The binder, an antibody Fv, covers a mixed surface on a DUF4258 domain-containing protein from unclassified Candidatus Micrarchaeota: the acidic end of a helix, the loop that follows it, several partly hydrophobic strands and a loop near the N-terminus. Structures and binding changes alike are computed here, with nothing measured at the bench.

Target sequence: MEYPFPKWLGKPVLFSRHASEEALNDNIPAAKILETLEEGVETKEKRRKGVLELVKGFKDEVLKVVVADRGDCWLVVTVIRFKR

Starting design: VH: EVQLVESGGGLIQPGGSLRLSCAASGLTYGLLKMHWVRQAPGKGLEWVSVLYGSGSTKYADSVKGRFTISRNNSKNTLYLQMNSLRAEDTAIYYCARNLVESGGSWGQGTLVTVSS VL: DIQMTQSPSSVSASVGDRVTITCRASQGVYGFLAWYQQKPGKAPQLLIYAADTLKSGVPPRFSGSGSGTDFTLTITSLQPEDFASYYCQQYDFGSPYTFGGGTKVEIK

Predicted complex (target, then binder):
Amino acid sequence: MEYPFPKWLGKPVLFSRHASEEALNDNIPAAKILETLEEGVETKEKRRKGVLELVKGFKDEVLKVVVADRGDCWLVVTVIRFKR
Amino acid sequence: EVQLVESGGGLIQPGGSLRLSCAASGLTYGLLKMHWVRQAPGKGLEWVSVLYGSGSTKYADSVKGRFTISRNNSKNTLYLQMNSLRAEDTAIYYCARNLVESGGSWGQGTLVTVSS
Amino acid sequence: DIQMTQSPSSVSASVGDRVTITCRASQGVYGFLAWYQQKPGKAPQLLIYAADTLKSGVPPRFSGSGSGTDFTLTITSLQPEDFASYYCQQYDFGSPYTFGGGTKVEIK
Repeated sequence: MEYPFPKWLGKPVLFSRHASEEALNDNIPAAKILETLEEGVETKEKRRKGVLELVKGFKDEVLKVVVADRGDCWLVVTVIRFKR
Repeated sequence: EVQLVESGGGLIQPGGSLRLSCAASGLTYGLLKMHWVRQAPGKGLEWVSVLYGSGSTKYADSVKGRFTISRNNSKNTLYLQMNSLRAEDTAIYYCARNLVESGGSWGQGTLVTVSS
Repeated sequence: DIQMTQSPSSVSASVGDRVTITCRASQGVYGFLAWYQQKPGKAPQLLIYAADTLKSGVPPRFSGSGSGTDFTLTITSLQPEDFASYYCQQYDFGSPYTFGGGTKVEIK
């Protein structure tokens, strides 16, 4: 499934097959994933090269979005939901 | 490794304008979500504005309509344009990046004094 | 906005003392809470994130605890370099950041 995202840090945002399946299976709307990319924060001191992990709280859940720099795009690798 | 250096502060009369700069070095992904935070003399920290990775912005109500956050990605520089300055805008202004990615990176601050 | 209520506003203490600072959020946060130290004339420095995780290089006499709405920073044996102001900050709901009002730790 394709999510209509604006450019982020100057590059388009694309989803891996795995991340698309995670979002669909958990009924996570693209707007929430985008909000997590925009308003989320890194919570780990060490970061793998080329990878960002962003976390944002919502009323009843916490969302983590993992993106990788592919040069010409940001690839969403994983979307994880944690219940509160 | 990430370093943030603010400049452009000074003494200005009420109603005046200043532009603050925050020069960034050591960035891997450019000016990812950047904040301005200020601190009046003897007071606590007050969030002022954020610039997101998409270019979207938000402002504290106290500065909305008077302050504009912006960036120049080719220079890795964040700006805060401050117009219609008031005495209550007197503060040290810090630029800051994401919570932990750059070791809790804050600049050293630049003092803005608004006084007749 | 989430309001952060920090107490006490100041504390007078001696070297070697145990100091406890508390912070209460107006609504539950997942544990995405940070503590900063600020020395006069300097920018704030991150001490603790995720409520209880020490930033690299922070001395082990600093500790954080708490969950939900109530959080605590503890300094177990106050050192001369610890006389400073301390701030809590929540980042559970993203931007804007919200800070506690601060606690000044002063020499007795």

Numbering runs sequentially along each chain and follows no antibody scheme. At the outset, the heavy chain meets target W8, L9, E38 and E39 and reaches toward L52 and W74, while the light chain lies over target V41, V55, G57, F58, V62 and R84. Each candidate is built on and compared with the incumbent, the best design so far.

Versus the incumbent, heavy E101→Q/light Y30→F is predicted to bind worse. In CDR-H3, the glutamate only grazes target E45, whereas the glutamine rests against target T43 and K44 and makes a backbone hydrogen bond with T43. In CDR-L1, phenylalanine keeps the tyrosine's contact with target V62 and adds R84. These added contacts do not explain the loss, and the pair is dropped.

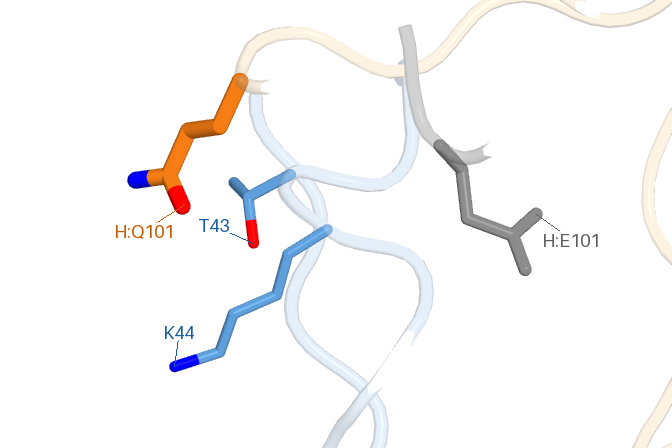
Heavy E101→Q by target T43 and K44, with the old binder overlaid on the new pose, the old side chain gray, the new one orange and target residues blue. Here and below, any dashes link polar atoms that lie close in one sampled model; the text counts only contacts that most of the models share.

Once heavy E101→Q/light F32→V is in the sequence, predicted affinity is lower. This time the glutamine finds no lasting partner. In CDR-L1, the phenylalanine lies on target V55 and V62, and the shorter valine loses both. Uncovering that hydrophobic patch is a plausible cost, though the edits are not separated.

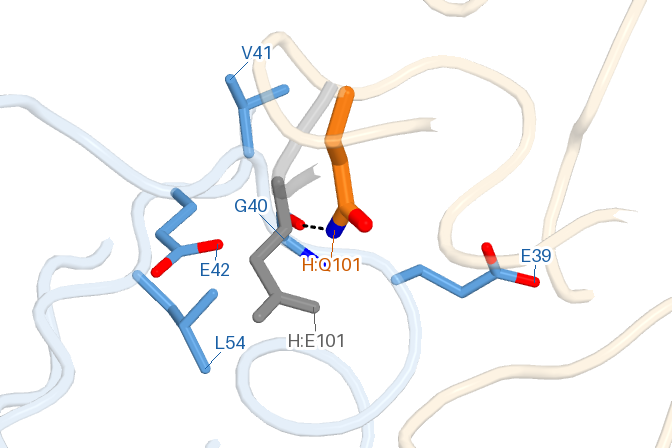
Heavy E101→Q with target E39 through E42 and L54, the old binder overlaid on the new pose.

Checked in silico, light D92→M looks like a large downgrade. This CDR-L3 aspartate forms a salt bridge with target R84 and a backbone hydrogen bond with G57. With methionine, the binder cannot be placed reliably. A neutral side chain cannot pair with arginine, which suggests that the charge helps anchor the light chain.

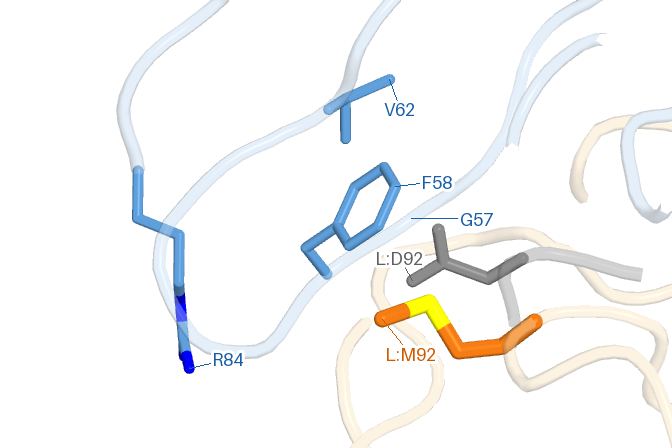
Light D92→M with target G57, F58, V62 and R84.

For heavy Y52→H/light S95→R, the computed result is a large loss in binding. The CDR-H2 tyrosine lies against target E38 and E39, and the CDR-L3 serine just reaches E39. The candidate has no dependable pose. A smaller ring may cover the helix end poorly, or the arginine may crowd it despite having a complementary charge.

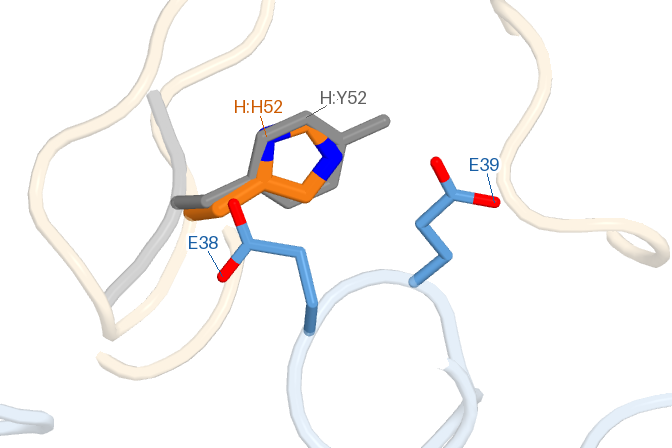
Heavy Y52→H beside target E38 and E39.

Light Y49→N/Y97→R seems not to matter for predicted binding. The framework tyrosine at 49 skims target E45, and asparagine loses that touch. At 97 in CDR-L3, arginine brushes target E39, G40 and V41, where tyrosine has no regular contact. Heavy Y52 gains a hydrogen bond to target E39 and heavy S54 meets target F5, to no net benefit. The incumbent stays.

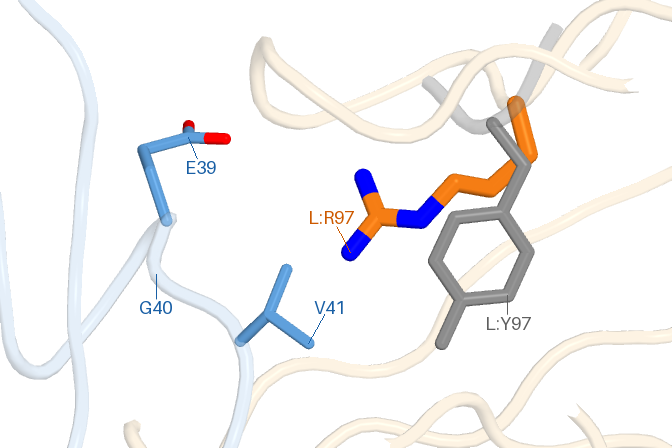
Light Y97→R near target E39, G40 and V41.

Against the incumbent, heavy L99→S/light G28→N is expected to bind worse. The CDR-H3 serine sits more closely on target E42 than the leucine does, and position 28 in CDR-L1 stays at the fringe of target R84. Heavy S54 and S102 pick up target F5 and E45, respectively. The contacts offer no reason for the decline.

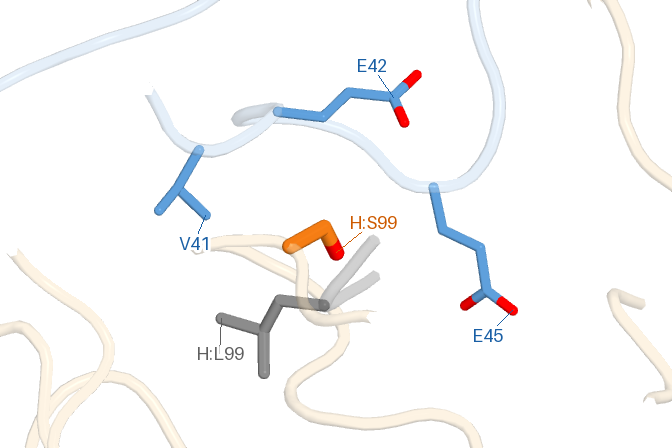
Heavy L99→S with target V41, E42 and E45.

With heavy G53→R/light D92→E in place, predicted affinity is far lower. The CDR-H2 glycine makes a backbone hydrogen bond with target L9, and the aspartate holds target R84 and G57. The edited binder has no trustworthy placement. Glutamate preserves the charge, so suspicion falls on the bulky arginine at a close backbone approach, though this pair cannot settle the matter.

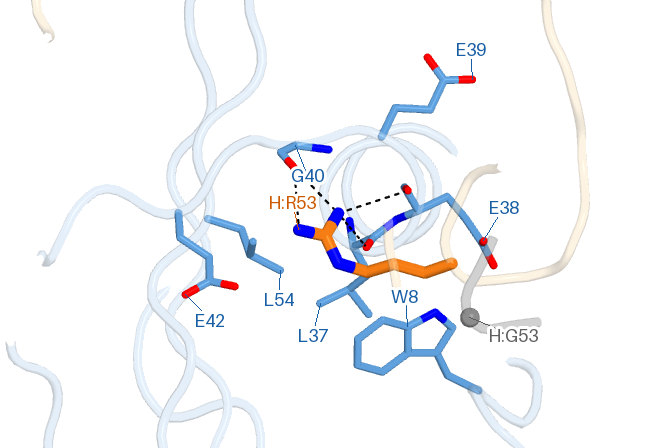
Heavy G53→R with target W8, L37 through G40, E42 and L54.

In silico, heavy S102→P/light L54→R looks like an upgrade. Neither original residue touches the target consistently. Now the CDR-H3 proline rests on target E45, and the CDR-L2 arginine just reaches it. Proline may stiffen the loop while arginine complements an acidic stretch, but the credit is shared.

The pose also shifts. Heavy Y29 leaves target G50 for L9, heavy E101 meets target V41, light F32 adds target K56, and heavy K33 gives up its hydrogen bond to the target E39 backbone. Both edits enter the incumbent.

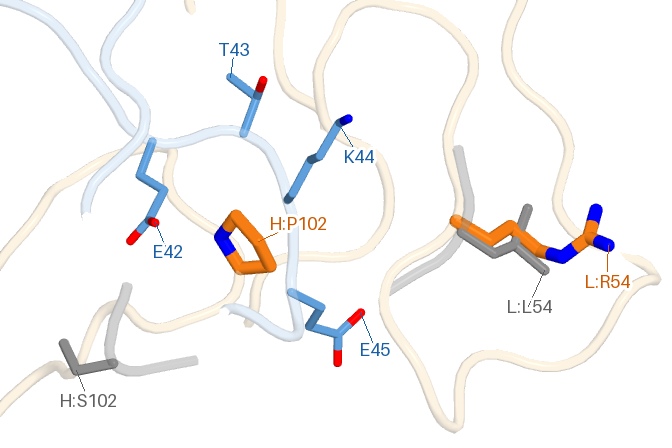
Heavy S102→P/light L54→R along target E42 through E45, the old binder overlaid on the new pose.

For light D92→E alone, the computed result is parity with the incumbent. Glutamate keeps the salt bridge with target R84 and also lies against G57. Hydrogen bonds appear from heavy Y29, heavy G53 and light Y49 to the target backbone, without an overall gain. In this pose either acid seems to serve, and aspartate is retained.

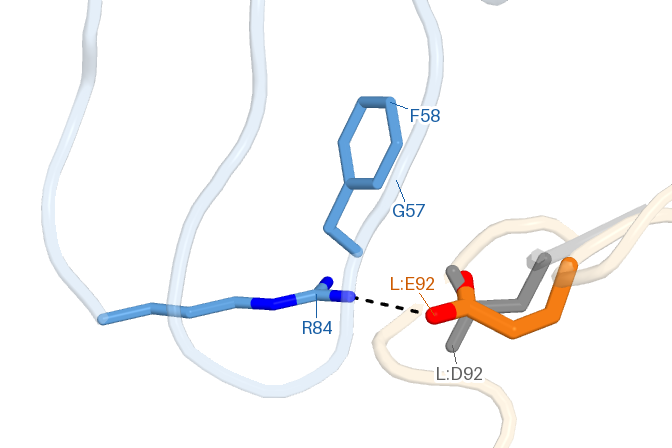
Light D92→E with target G57, F58 and R84.

Heavy K33→N seems to hurt predicted binding badly. The CDR-H1 lysine now donates a hydrogen bond to the backbone of target G40, and asparagine does the same, so that bond cannot explain the drop. What goes missing is length and positive charge, which probably suit a site flanked by target E38, E39 and E42.

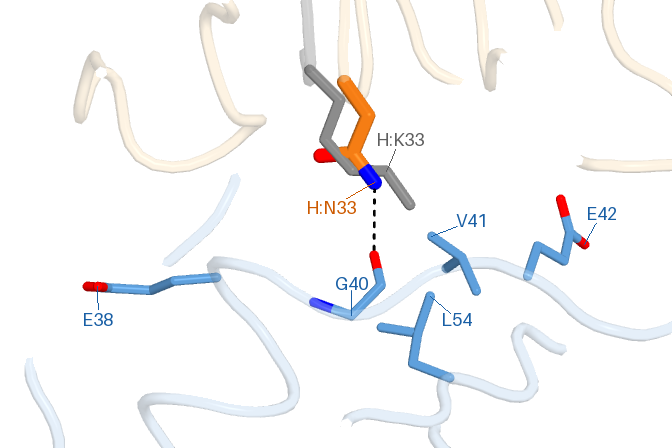
Heavy K33→N with target E38, G40, V41, E42 and L54.

Relative to the incumbent, heavy G53→R/light F32→L is predicted to bind far worse. Where glycine lightly touches target W8, L9 and E38, arginine presses against W8, L9 and L54 and hydrogen-bonds to the G40 backbone. Meanwhile, leucine trades the phenylalanine's broad contact with target V55, K56, G57 and V62 for a faint touch on G57. Crowding at one site and lost coverage at the other could both contribute.

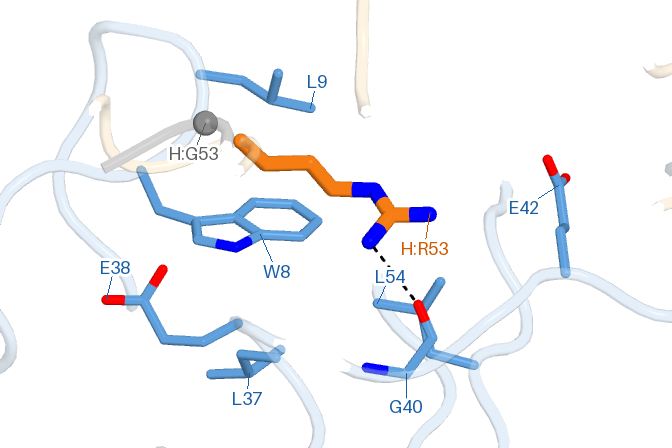
Heavy G53→R among target W8, L9, L37, E38, G40, E42 and L54.

Once heavy K33→Q/light R54→L is introduced, computed affinity is lower. Glutamine keeps the hydrogen bond to the target G40 backbone and adds one to that of E39. The restored leucine grazes target E45 much as arginine does. Each edit removes a positive charge near acidic target residues, and the extra hydrogen bonding apparently does not compensate.

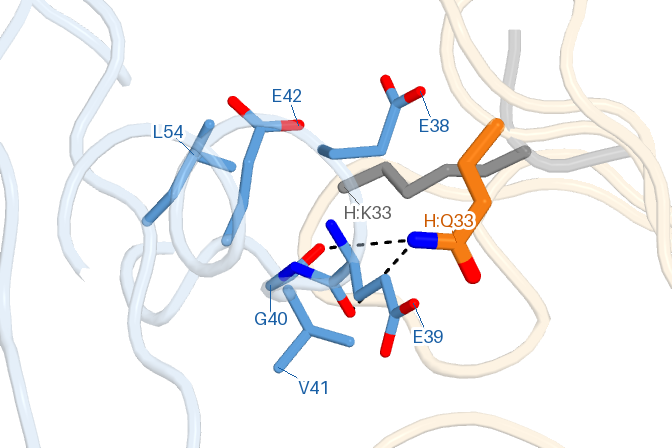
Heavy K33→Q with target E38 through E42 and L54.

Checked computationally, light V29→I/D92→K looks like a severe downgrade. The CDR-L1 valine is only marginally in contact with target R84, while the aspartate is its salt-bridge partner. No reliable pose emerges. Lysine would set like charges face to face, a likelier cause than the modestly larger isoleucine, though neither is isolated.

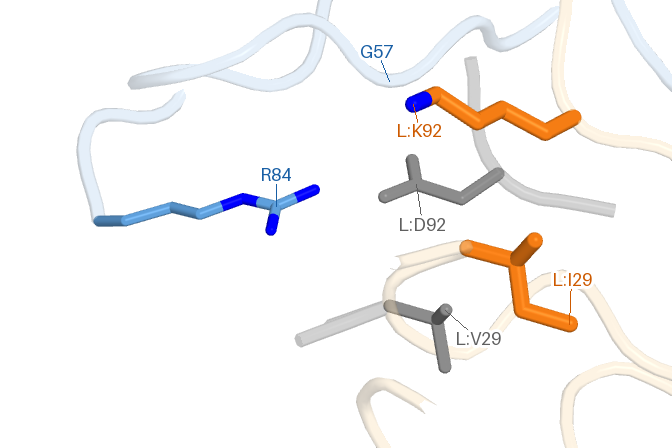
Light V29→I/D92→K near target G57 and R84.

For light F32→Q, the modelled result is a loss in binding. Glutamine lies against target G57 and hydrogen-bonds to its backbone, but abandons V55, K56 and V62. Light Y30 also loses target V62. This single edit agrees with the valine and leucine candidates: the patch seems to favor a broad aromatic face.

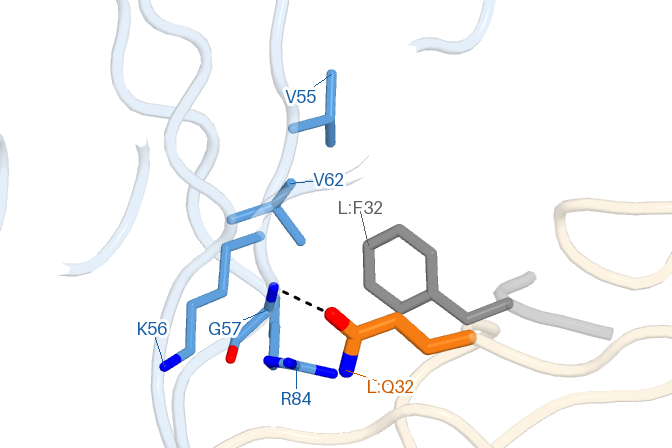
Light F32→Q with target V55, K56, G57, V62 and R84.

Heavy Y52→F/P102→A seems to hurt predicted binding. Phenylalanine still lies against target E38 and E39, and alanine still meets E45, although heavy Y29 loses target L9. The direct contacts leave the result unexplained. The tyrosine's hydroxyl or the proline's rigidity may be what is missed.

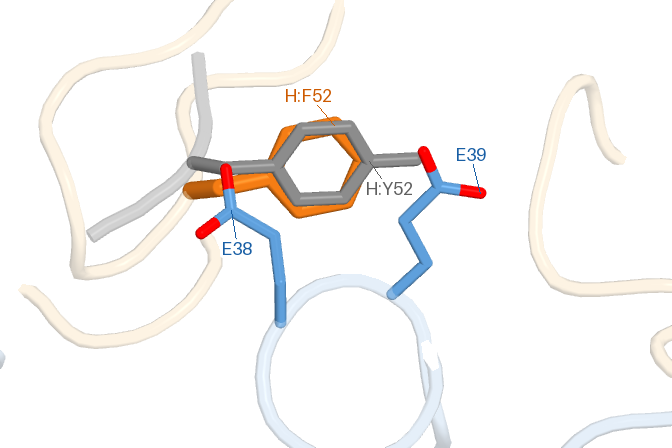
Heavy Y52→F beside target E38 and E39.

Versus the incumbent, heavy L32→R is predicted to bind better. The CDR-H1 leucine touches target L9, and arginine spans both W8 and L9. Its long side chain can lie along hydrophobic groups while its charge may suit the acidic neighborhood, although no salt bridge appears. Heavy G53 and light Y49 gain hydrogen bonds to the backbone of target L9 and T43, respectively. The edit is carried forward.

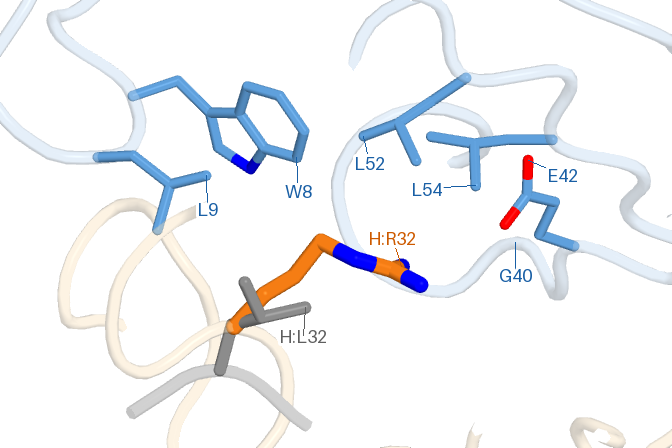
Heavy L32→R with target W8, L9, G40, E42, L52 and L54.

With heavy G53→A/light Y49→P in the sequence, predicted affinity is higher. Alanine keeps the glycine's backbone hydrogen bond to target E38 but loses the one to L9. Proline only skims target T43, giving up the tyrosine's packing and hydrogen bond there. Heavy R32 loses target W8, while heavy Y29 moves from target G50 and L52 to L9 and D69, hydrogen-bonding to the latter. The edited sites themselves lose contacts, so the gain may come from this resettling. Both edits are kept.

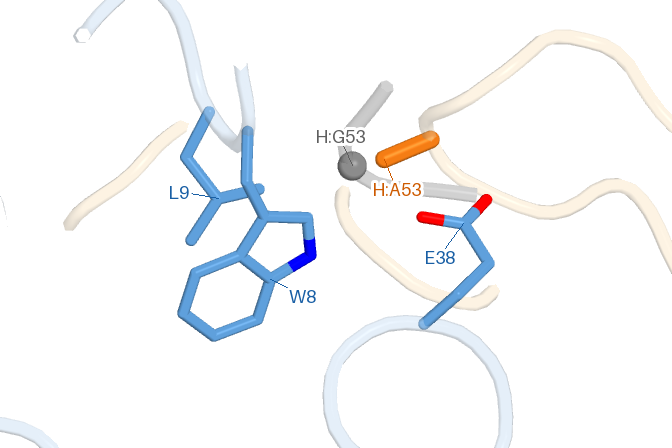
Heavy G53→A with target W8, L9 and E38.

This incumbent is the best design overall, carrying heavy L32→R/G53→A/S102→P and light Y49→P/L54→R. It is predicted to bind far better than the start, with a confidently modelled interface.

Final design: VH: EVQLVESGGGLIQPGGSLRLSCAASGLTYGLRKMHWVRQAPGKGLEWVSVLYASGSTKYADSVKGRFTISRNNSKNTLYLQMNSLRAEDTAIYYCARNLVEPGGSWGQGTLVTVSS VL: DIQMTQSPSSVSASVGDRVTITCRASQGVYGFLAWYQQKPGKAPQLLIPAADTRKSGVPPRFSGSGSGTDFTLTITSLQPEDFASYYCQQYDFGSPYTFGGGTKVEIK

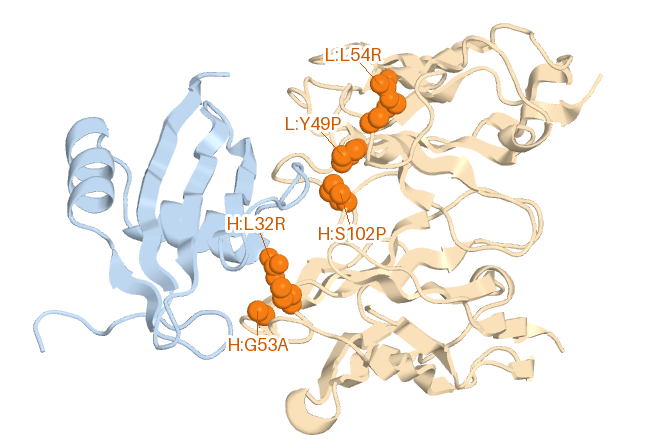
The whole final complex, target pale blue and binder pale orange, with side chains that differ from the start as orange spheres.

On the light chain, the predictions favor an acid at 92 to pair with target R84 and an aromatic ring at 32 over target V55 through G57 and V62. These are the best-supported requirements, along with lysine at heavy 33, aimed at the backbone of the target's acidic loop. Light Y30, Y91 and F93 extend the aromatic cover over target V62, V41 and F58, respectively.

On the heavy chain, the predictions also favor arginine at 32 against target L9. The helix end at target E38 and E39 is held by heavy Y52, S54 and K58, with a small residue at 53, while heavy Y29 reaches target L9, D69 and W74. Heavy P102 and light R54 help as a pair near target E45, as do heavy A53 and light P49 at their separate sites.

The predictions argue against a neutral or positive residue at light 92, a non-aromatic one at light 32, a neutral amide at heavy 33 and, from paired edits only, arginine at heavy 53. Extra contacts alone are a poor guide on this surface, where matching charge and side-chain shape appears to count for more.